Designing an antibody Fv against a bacterial DUF433 domain-containing protein

Target sequence: MKVRKRTELGQYIVADPDICHGQLTFKGTRIMVKSVLYYVAKDKDWDWIAQEYDGSVKREAIAEAVALANDALLEKMGEQRRAA

Starting Fv, with each chain numbered sequentially from its first residue: VH: DVQLQESGPSLVKPSQTLSLTCSVTGDSITRGFWSWIRKFPGNRLEYMGFVSYRGSTTYNPSLKSRISITRDTSKNQYYLDLNSVTTEDTATYYCANLQRGYWGQGTLVTVSA VL: DIVLTQSPATLSVTPGNSVSLSCRASQSVFEALHWYQQKSHESPRLLIKYASTLESGIPSRFSGSGSGTDFTLSINSVETEDFGMYFCQQNLEEPYTFGGGTKLEIK

In silico complex, binder last:
Amino acid sequence: MKVRKRTELGQYIVADPDICHGQLTFKGTRIMVKSVLYYVAKDKDWDWIAQEYDGSVKREAIAEAVALANDALLEKMGEQRRAA
Amino acid sequence: DVQLQESGPSLVKPSQTLSLTCSVTGDSITRGFWSWIRKFPGNRLEYMGFVSYRGSTTYNPSLKSRISITRDTSKNQYYLDLNSVTTEDTATYYCANLQRGYWGQGTLVTVSA
Amino acid sequence: DIVLTQSPATLSVTPGNSVSLSCRASQSVFEALHWYQQKSHESPRLLIKYASTLESGIPSRFSGSGSGTDFTLSINSVETEDFGMYFCQQNLEEPYTFGGGTKLEIK
Repeated sequence: MKVRKRTELGQYIVADPDICHGQLTFKGTRIMVKSVLYYVAKDKDWDWIAQEYDGSVKREAIAEAVALANDALLEKMGEQRRAA
Repeated sequence: DVQLQESGPSLVKPSQTLSLTCSVTGDSITRGFWSWIRKFPGNRLEYMGFVSYRGSTTYNPSLKSRISITRDTSKNQYYLDLNSVTTEDTATYYCANLQRGYWGQGTLVTVSA
Repeated sequence: DIVLTQSPATLSVTPGNSVSLSCRASQSVFEALHWYQQKSHESPRLLIKYASTLESGIPSRFSGSGSGTDFTLSINSVETEDFGMYFCQQNLEEPYTFGGGTKLEIK
């Protein structure tokens, strides 16, 4: 197994190679960011999501995940315009 | 240590209302989601619904006209009422918090004349 | 309703061998798929949350994989206490649903 450095993407979100195969998780948990974003896409309110994970994912963490997803989307659009 | 315990009658006549109580100790029903699940003969599990941390409810549409889930936070209990039962409602009934893996021991309810 | 189809219905295995149990969803549940064990006369026991996250206190011989519509529960070196029923369950969409189960029995 190749060990990679733990990378914090914000205050709440981390990629740690020893946790969930280095996928994005909420710091201090094994909860994957993509799972939470799926619930956001299914119109679950954020209090519901926090309760689903027994308070381990705060509203601020969900907000960070959405902001990071938006930043990634905007960066992708910038790359496509430059390539055109 | 969290414990869930079902209580209520083990025999109910057709057309009556099946009423069960789940008593919760070691955790507060004002947090999370508190469900009723039943297991039919033949090992089929059916999710019936829940009452949430804020007292709101969600029901399986197959039961929506017959089911009511309520709670009493002062007793830390929540309840199942299933109206107009038939023999097809014979099952083992569990109270559960699925997200945290808490289950009661289950209670067999037989619907028979 | 999202239908979860488990296969095989019965799996016979000699203790010490490894097995894999399948759960297929009728539409994508992403990773919102959970695995339970239920032994005779016991309540269900949560093993795996969100496809691959092992619950505290569950032996490391259990593991889960998959996403979307195809999921697998694997048991490395089956022990005699592992025999019983295994169910998958989804909580992406209401109503939440369970699979029909796989019975793991001694060969």

All structures and binding effects described here are computed, and none has been measured.

Design 1. The heavy-chain swap F33L, in CDR-H1, is predicted to diminish binding sharply relative to the starting Fv, which serves as the reference. Phe33 packs against target Trp48 and Gln51, whereas the leucine variant cannot be placed on the target with confidence. Leucine is also hydrophobic, so the loss suggests that this spot needs the size or flat face of a ring.

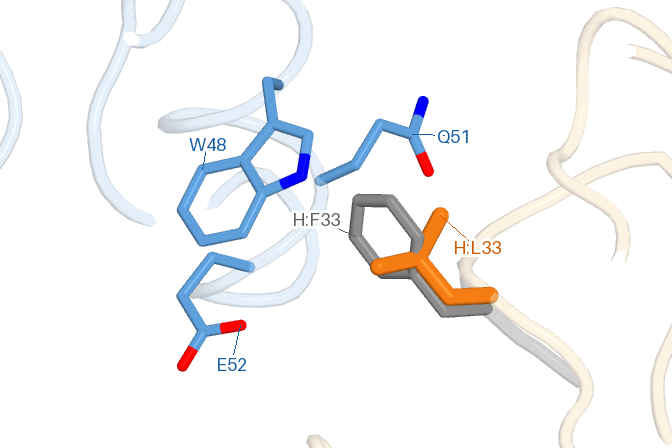
Heavy-chain F33L laid onto the reference pose near target Trp48, Gln51 and Glu52, with the old side chain in gray, the new one in orange and target residues in blue. Dashes in these pictures mark polar contacts in a single prediction; only those that persist from model to model count as bonds in the text.

Design 2. With the light-chain swap E31W, in CDR-L1, the modelled interaction gets weaker. Glu31 lies against target Lys34 and forms a salt bridge with it. Tryptophan removes the negative charge and adds bulk, either of which could account for the drop. The variant's pose is too uncertain to show what the new ring does.

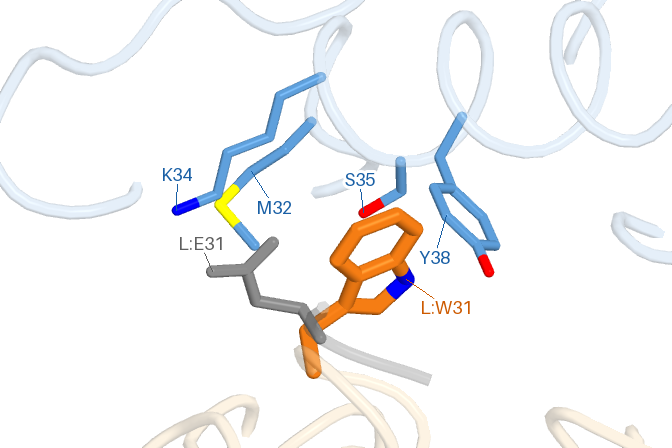
Light-chain E31W with target Met32, Lys34, Ser35 and Tyr38.

Design 3. Heavy-chain R54K, in CDR-H2, scores about level with the reference and is not kept. Arg54 makes a salt bridge with target Asp45, while the shorter lysine only grazes that residue. Either this particular bridge contributes little, or a positive charge in the vicinity is enough.

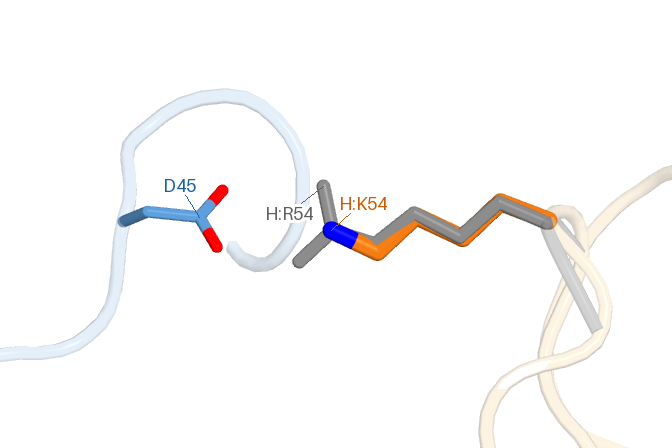
Heavy-chain R54K with target Asp45.

Design 4. Light-chain E93W, in CDR-L3, scores far below the reference. Glu93 forms a salt bridge with target Lys42, and with tryptophan in its place no reliable pose emerges. An aromatic ring can interact with a lysine's positive charge, but here it seems a poor substitute for a carboxylate.

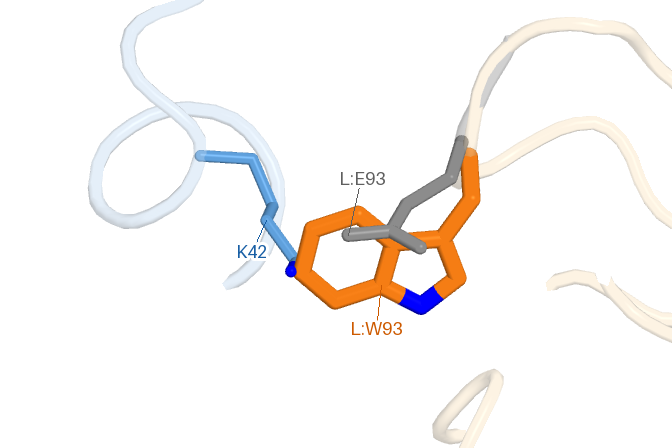
Light-chain E93W laid onto the reference pose, with target Lys42.

Design 5. Light-chain E93Y is predicted to diminish binding greatly. Tyrosine is smaller than tryptophan and offers a hydroxyl for hydrogen bonding, yet the placement of the Fv is again uncertain. Both replacements give up the charge that pairs with target Lys42, which points to a need for an acid here. Both are also large, so crowding cannot be excluded.

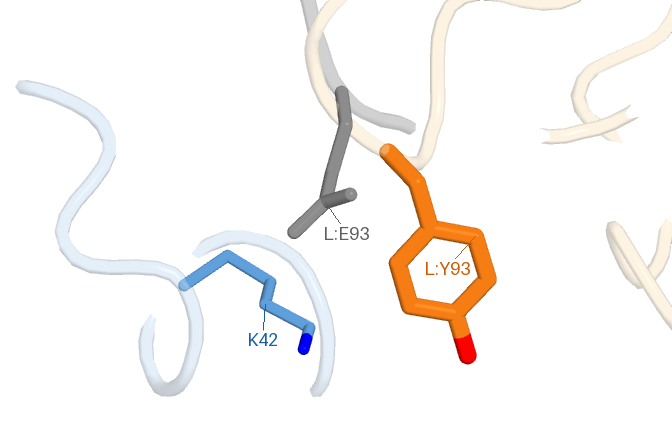
Light-chain E93Y with target Lys42.

Design 6. The modelled interaction gets much weaker with heavy-chain F33A. Alanine leaves only a methyl group where the phenyl ring meets target Trp48 and Gln51, and the complex has no dependable pose. Together with the leucine result, this suggests that the ring is an anchor that smaller aliphatic side chains cannot replace.

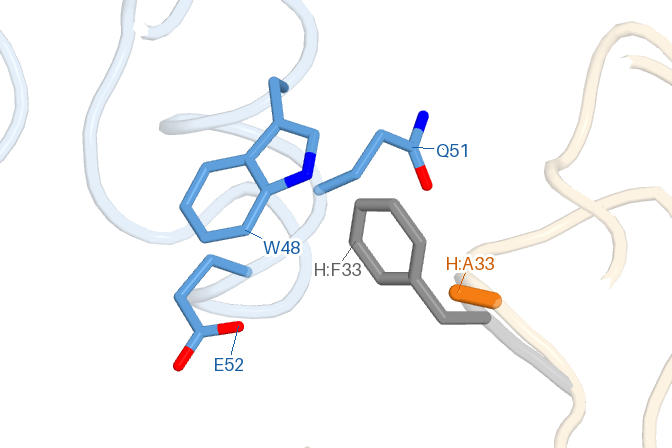
Heavy-chain F33A laid onto the reference pose, with target Trp48, Gln51 and Glu52.

Design 7. Light-chain Y96H, in CDR-L3, scores below the reference. Tyr96 only brushes target Trp48, and the histidine variant gives no trustworthy pose, so the contacts do not explain the loss well. Histidine is smaller and more polar, and it may be less able to support the neighbouring loops where the heavy and light chains meet.

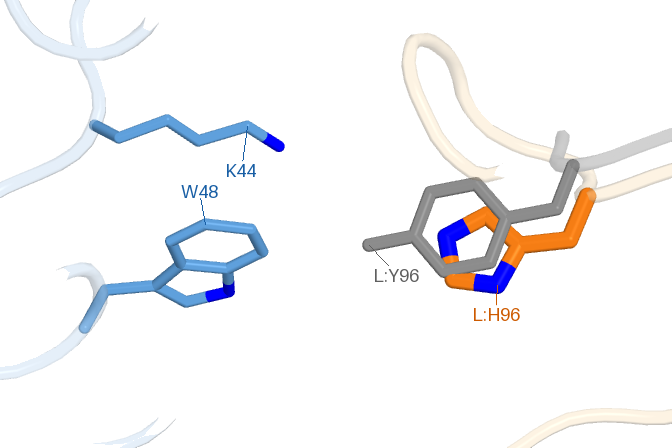
Light-chain Y96H with target Lys44 and Trp48.

Design 8. For light-chain E31R, the prediction is a steep fall in binding. The swap replaces the acidic partner of target Lys34 with a positive side chain, and the model settles on no clear pose. Reversing the charge costs more than removing it with tryptophan does, as would be expected if repulsion is added to the loss of the salt bridge.

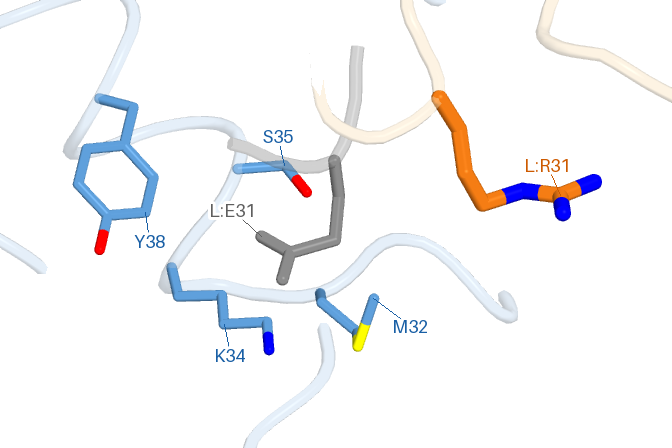
Light-chain E31R with target Met32, Lys34, Ser35 and Tyr38.

Design 9. Heavy-chain F33W leaves predicted binding essentially unchanged, so phenylalanine stays. The larger ring keeps the packing on target Trp48 and Gln51 and extends to Asp45 and Asp47. Heavy-chain Gln99 gains packing and a backbone hydrogen bond with target Trp48, and heavy-chain Tyr53 gains a hydrogen bond to target Asp45. In exchange, Tyr53 stops packing on target Asp47 and Gln51, and the backbone of heavy-chain Gly32 loses its hydrogen bond to Gln51. These changes appear to cancel. Across the residues tried at position 33, an aromatic ring is what the tolerated ones share.

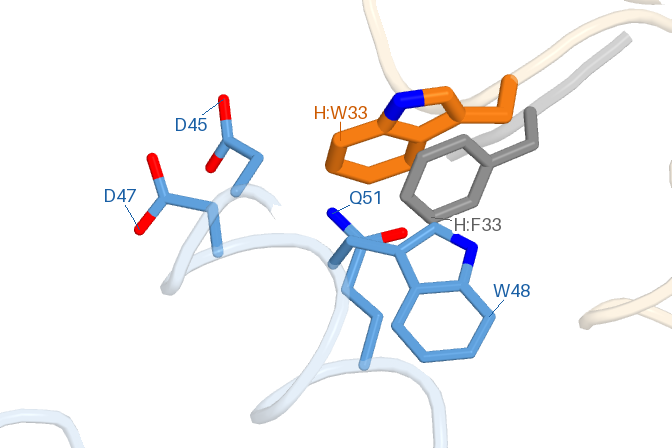
Heavy-chain F33W with the old binder laid onto the new pose, showing target Asp45, Asp47, Trp48 and Gln51.

Design 10. Light-chain N91R, in CDR-L3, is predicted to boost binding and becomes the new reference. Asn91 hydrogen-bonds to target Tyr39 and Glu52 through its side chain, and to Tyr39 through its backbone. Arginine keeps the backbone bond and trades the side-chain bonds for a salt bridge with Glu52. Light-chain Tyr50 also begins to pack on target Ile31. The likely source of the gain is that a negative target residue now has a fully charged partner in place of a neutral amide.

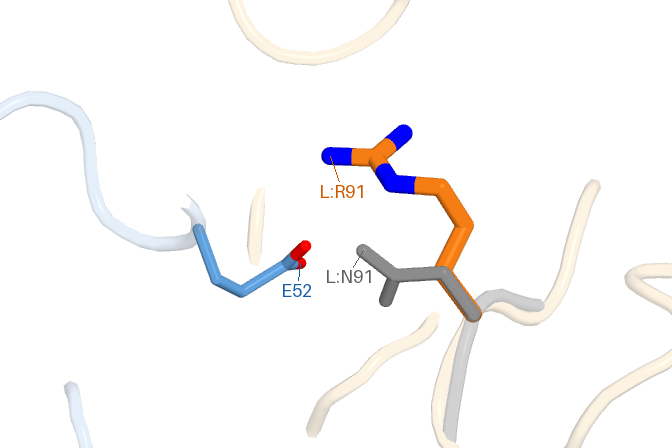
Light-chain N91R with the old binder laid onto the new pose, showing target Glu52.

Design 11. Light-chain Y50D, in CDR-L2, scores below the reference, which now carries N91R. Tyr50 packs on target Ile31 and Tyr53, whereas aspartate offers only a hydrogen bond to Tyr53. The pose shifts, and light-chain Phe30 loses its packing on target Lys34 and Ser35, as does heavy-chain Phe33 on target Glu52. Salt bridges form from heavy-chain Arg54 to target Asp47 and from light-chain Glu31 to target Lys34, but they do not make up the difference. A small acid probably suits this partly nonpolar patch less well than a ring.

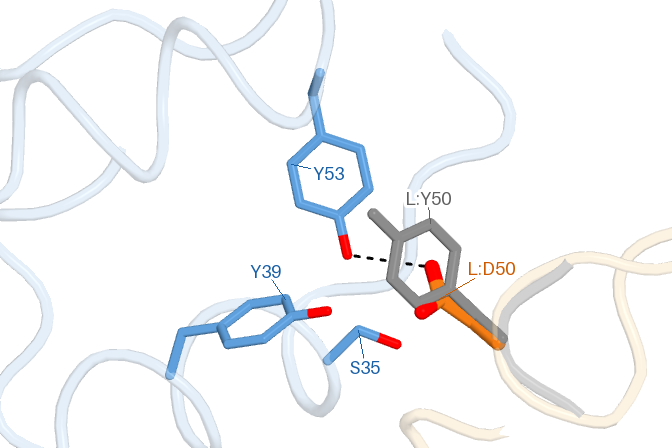
Light-chain Y50D with the old binder laid onto the new pose, showing target Ser35, Tyr39 and Tyr53.

Design 12. Heavy-chain R100K, in CDR-H3, makes no appreciable difference to the modelled interaction and is set aside. Arginine and lysine both lie against target Asp54 and form a salt bridge with it. The two bases seem interchangeable here, although a swap that preserves charge cannot reveal how much the charge itself matters.

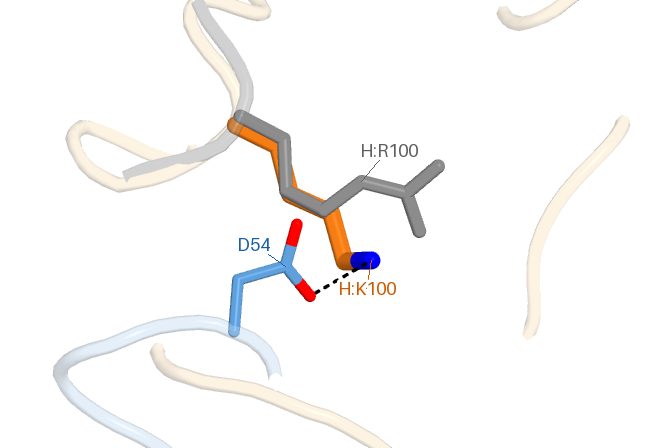
Heavy-chain R100K with target Asp54.

Design 13. The modelled interaction gets stronger with light-chain Y50F, which joins N91R in the reference. Removing the hydroxyl leaves a ring that still packs on target Tyr53 but exchanges Ile31 for Glu52. The pose shifts too. Heavy-chain Phe33 leaves target Glu52 and gains Asp45 and Asp47, while heavy-chain Phe50 comes to rest on target Trp48. Hydrogen bonds are lost between the heavy-chain Gly32 backbone and target Gln51, and between heavy-chain Tyr53 and the target Trp48 backbone. Taken with the aspartate result, this suggests that light-chain position 50 favors a nonpolar ring, though the benefit may come partly from the reseating of the whole Fv.

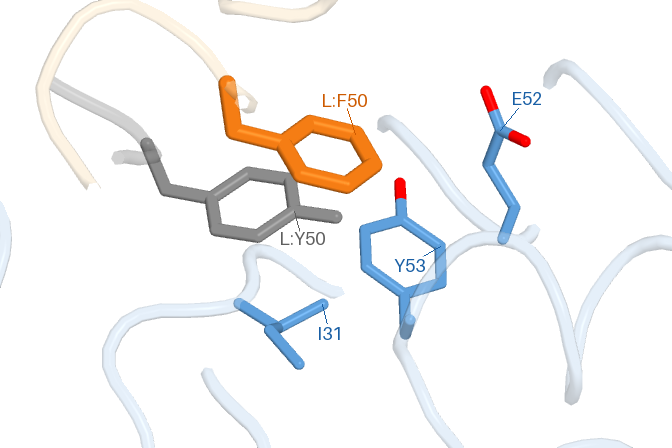
Light-chain Y50F with target Ile31, Glu52 and Tyr53.

Design 14. Light-chain K49L, in the framework just before CDR-L2, is predicted to diminish binding severely. Lys49 forms a salt bridge with target Asp54, while leucine makes no lasting contact with the target. The heavy-chain changes seen with Y50F also reverse: Phe33 leaves target Asp45 and Asp47, Phe50 leaves target Trp48, and the earlier hydrogen bonds return. The lysine may therefore help hold the Fv in its new orientation, which shows why framework residues deserve as much attention as loops when they reach the target.

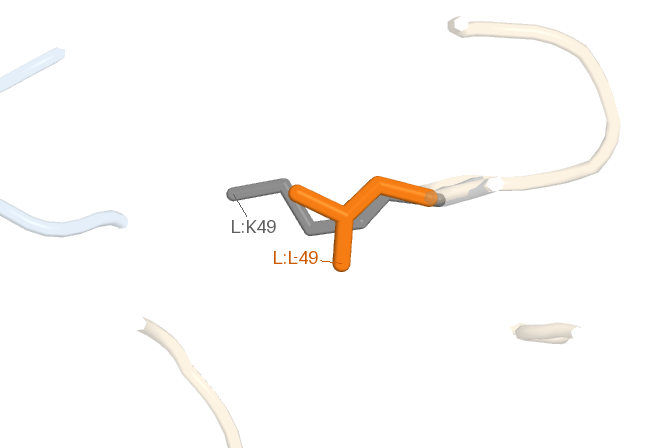
Light-chain K49L with the old binder laid onto the new pose, where no target residue is near enough to be drawn.

Design 15. Heavy-chain Y53L, in CDR-H2, scores above the reference and is carried forward alongside N91R and Y50F. Tyr53 packs on and hydrogen-bonds to target Asp45 and Asp47, whereas leucine retains only the packing on Asp47. Its neighbour, heavy-chain Arg54, gains a salt bridge with Asp47, and the backbone of heavy-chain Arg31 forms a hydrogen bond to target Gln51. The smaller side chain plausibly frees the aspartate for a charged partner. A residue can thus make fewer contacts itself and still improve the predicted interface.

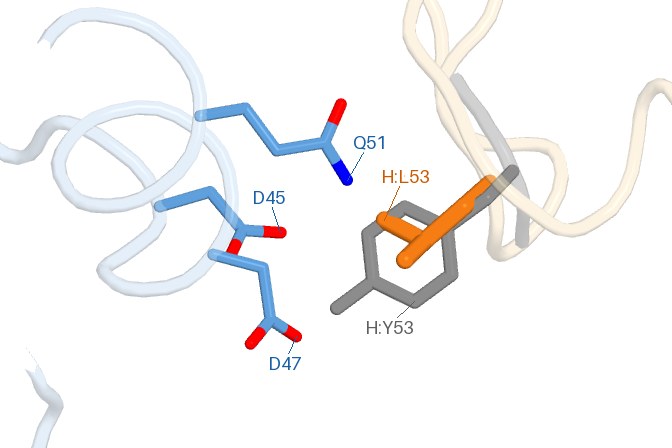
Heavy-chain Y53L with target Asp45, Asp47 and Gln51.

Design 16. With light-chain E94N, in CDR-L3, the modelled interaction gets weaker. Glu94 forms a salt bridge with target Lys44, and the shorter, neutral asparagine has no stable contact with the target. Heavy-chain Arg31 and Gln99 also lose their hydrogen bonds to target Gln51 and Glu52, respectively. Gains elsewhere, including a salt bridge from heavy-chain Arg100 to target Asp54, do not compensate. Polarity alone seems insufficient opposite Lys44, where the charge and reach of glutamate probably both help.

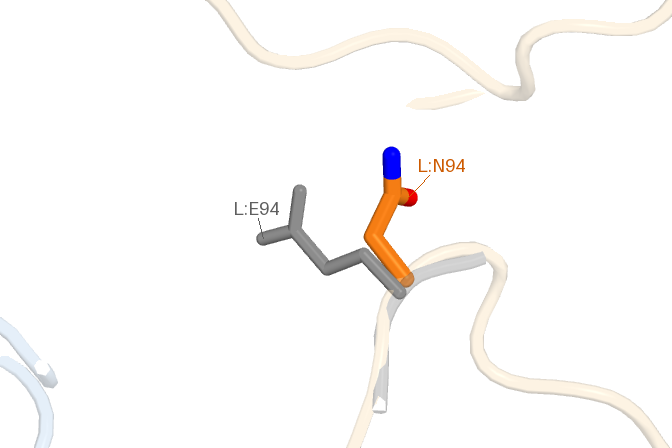
Light-chain E94N with the old binder laid onto the new pose, where no target residue lies within drawing range.

Design 17. Heavy-chain G32R, in CDR-H1, is predicted to leave binding much as it is, and glycine is retained. Both residues make only glancing contact with target Gln51. The position evidently has room for a long side chain, but the arginine finds no acidic partner.

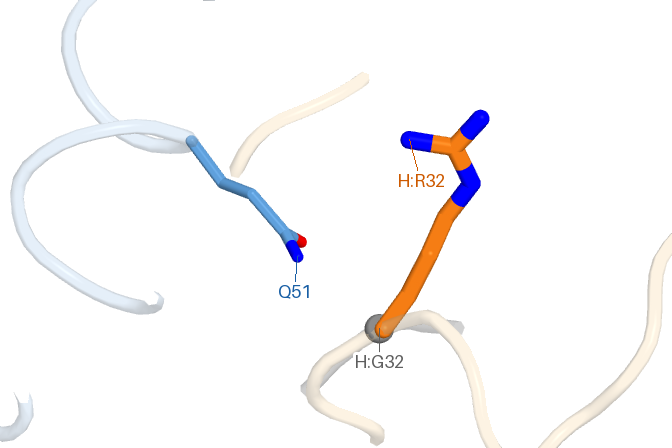
Heavy-chain G32R with target Gln51.

Design 18. Light-chain V29I, in CDR-L1, scores on a par with the reference and is not adopted. Neither valine nor isoleucine is in sustained contact with the target, so adding a carbon to this hydrophobic side chain has no evident route to changing the interface.

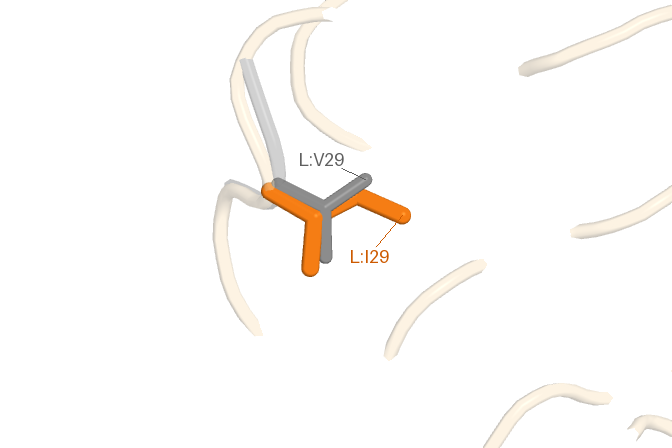
Light-chain V29I, with no target residue close enough to be drawn.

The best design overall is design 15, which combines light-chain N91R/Y50F with heavy-chain Y53L. Its interface is modelled with confidence, and it is predicted to bind far better than the starting Fv.

Final Fv: VH: DVQLQESGPSLVKPSQTLSLTCSVTGDSITRGFWSWIRKFPGNRLEYMGFVSLRGSTTYNPSLKSRISITRDTSKNQYYLDLNSVTTEDTATYYCANLQRGYWGQGTLVTVSA VL: DIVLTQSPATLSVTPGNSVSLSCRASQSVFEALHWYQQKSHESPRLLIKFASTLESGIPSRFSGSGSGTDFTLSINSVETEDFGMYFCQQRLEEPYTFGGGTKLEIK

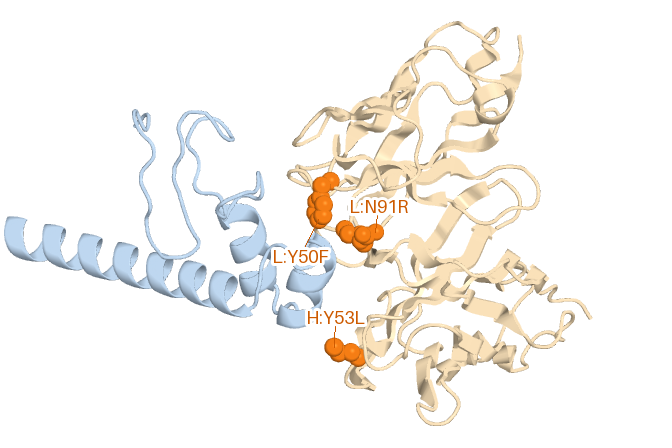
The whole final complex, with the target in pale blue, the binder in pale orange and the side chains that differ from the start as orange spheres.

For this target, the predictions favor aromatic packing supported by well-matched charges. Heavy-chain position 33 needs a ring, phenylalanine or tryptophan, against target Trp48 and Gln51. In the final model, heavy-chain Phe50 and Gln99 and light-chain Tyr96 also gather around Trp48. Light-chain position 50 does best with phenylalanine against target Tyr53, while light-chain Phe30 and Leu92 cover target Tyr38. At heavy-chain position 53, leucine is preferred to tyrosine, apparently because it lets Arg54 reach target Asp47.

The target's acids call for basic partners, especially light-chain Arg91 for Glu52 and light-chain Lys49 for Asp54. Its lysines call for acids, with light-chain Glu93 facing Lys42 and Glu94 facing Lys44. Light-chain Glu31 is also worth keeping, although its bridge to target Lys34 is present in the starting model and not in the final one. The predictions argue against replacing these charged residues with neutral or opposite ones, putting a smaller aliphatic side chain at heavy-chain position 33, or placing aspartate at light-chain position 50 or histidine at light-chain position 96. Exchanging arginine for lysine, or enlarging residues that scarcely meet the target, brings no predicted gain at the positions tried.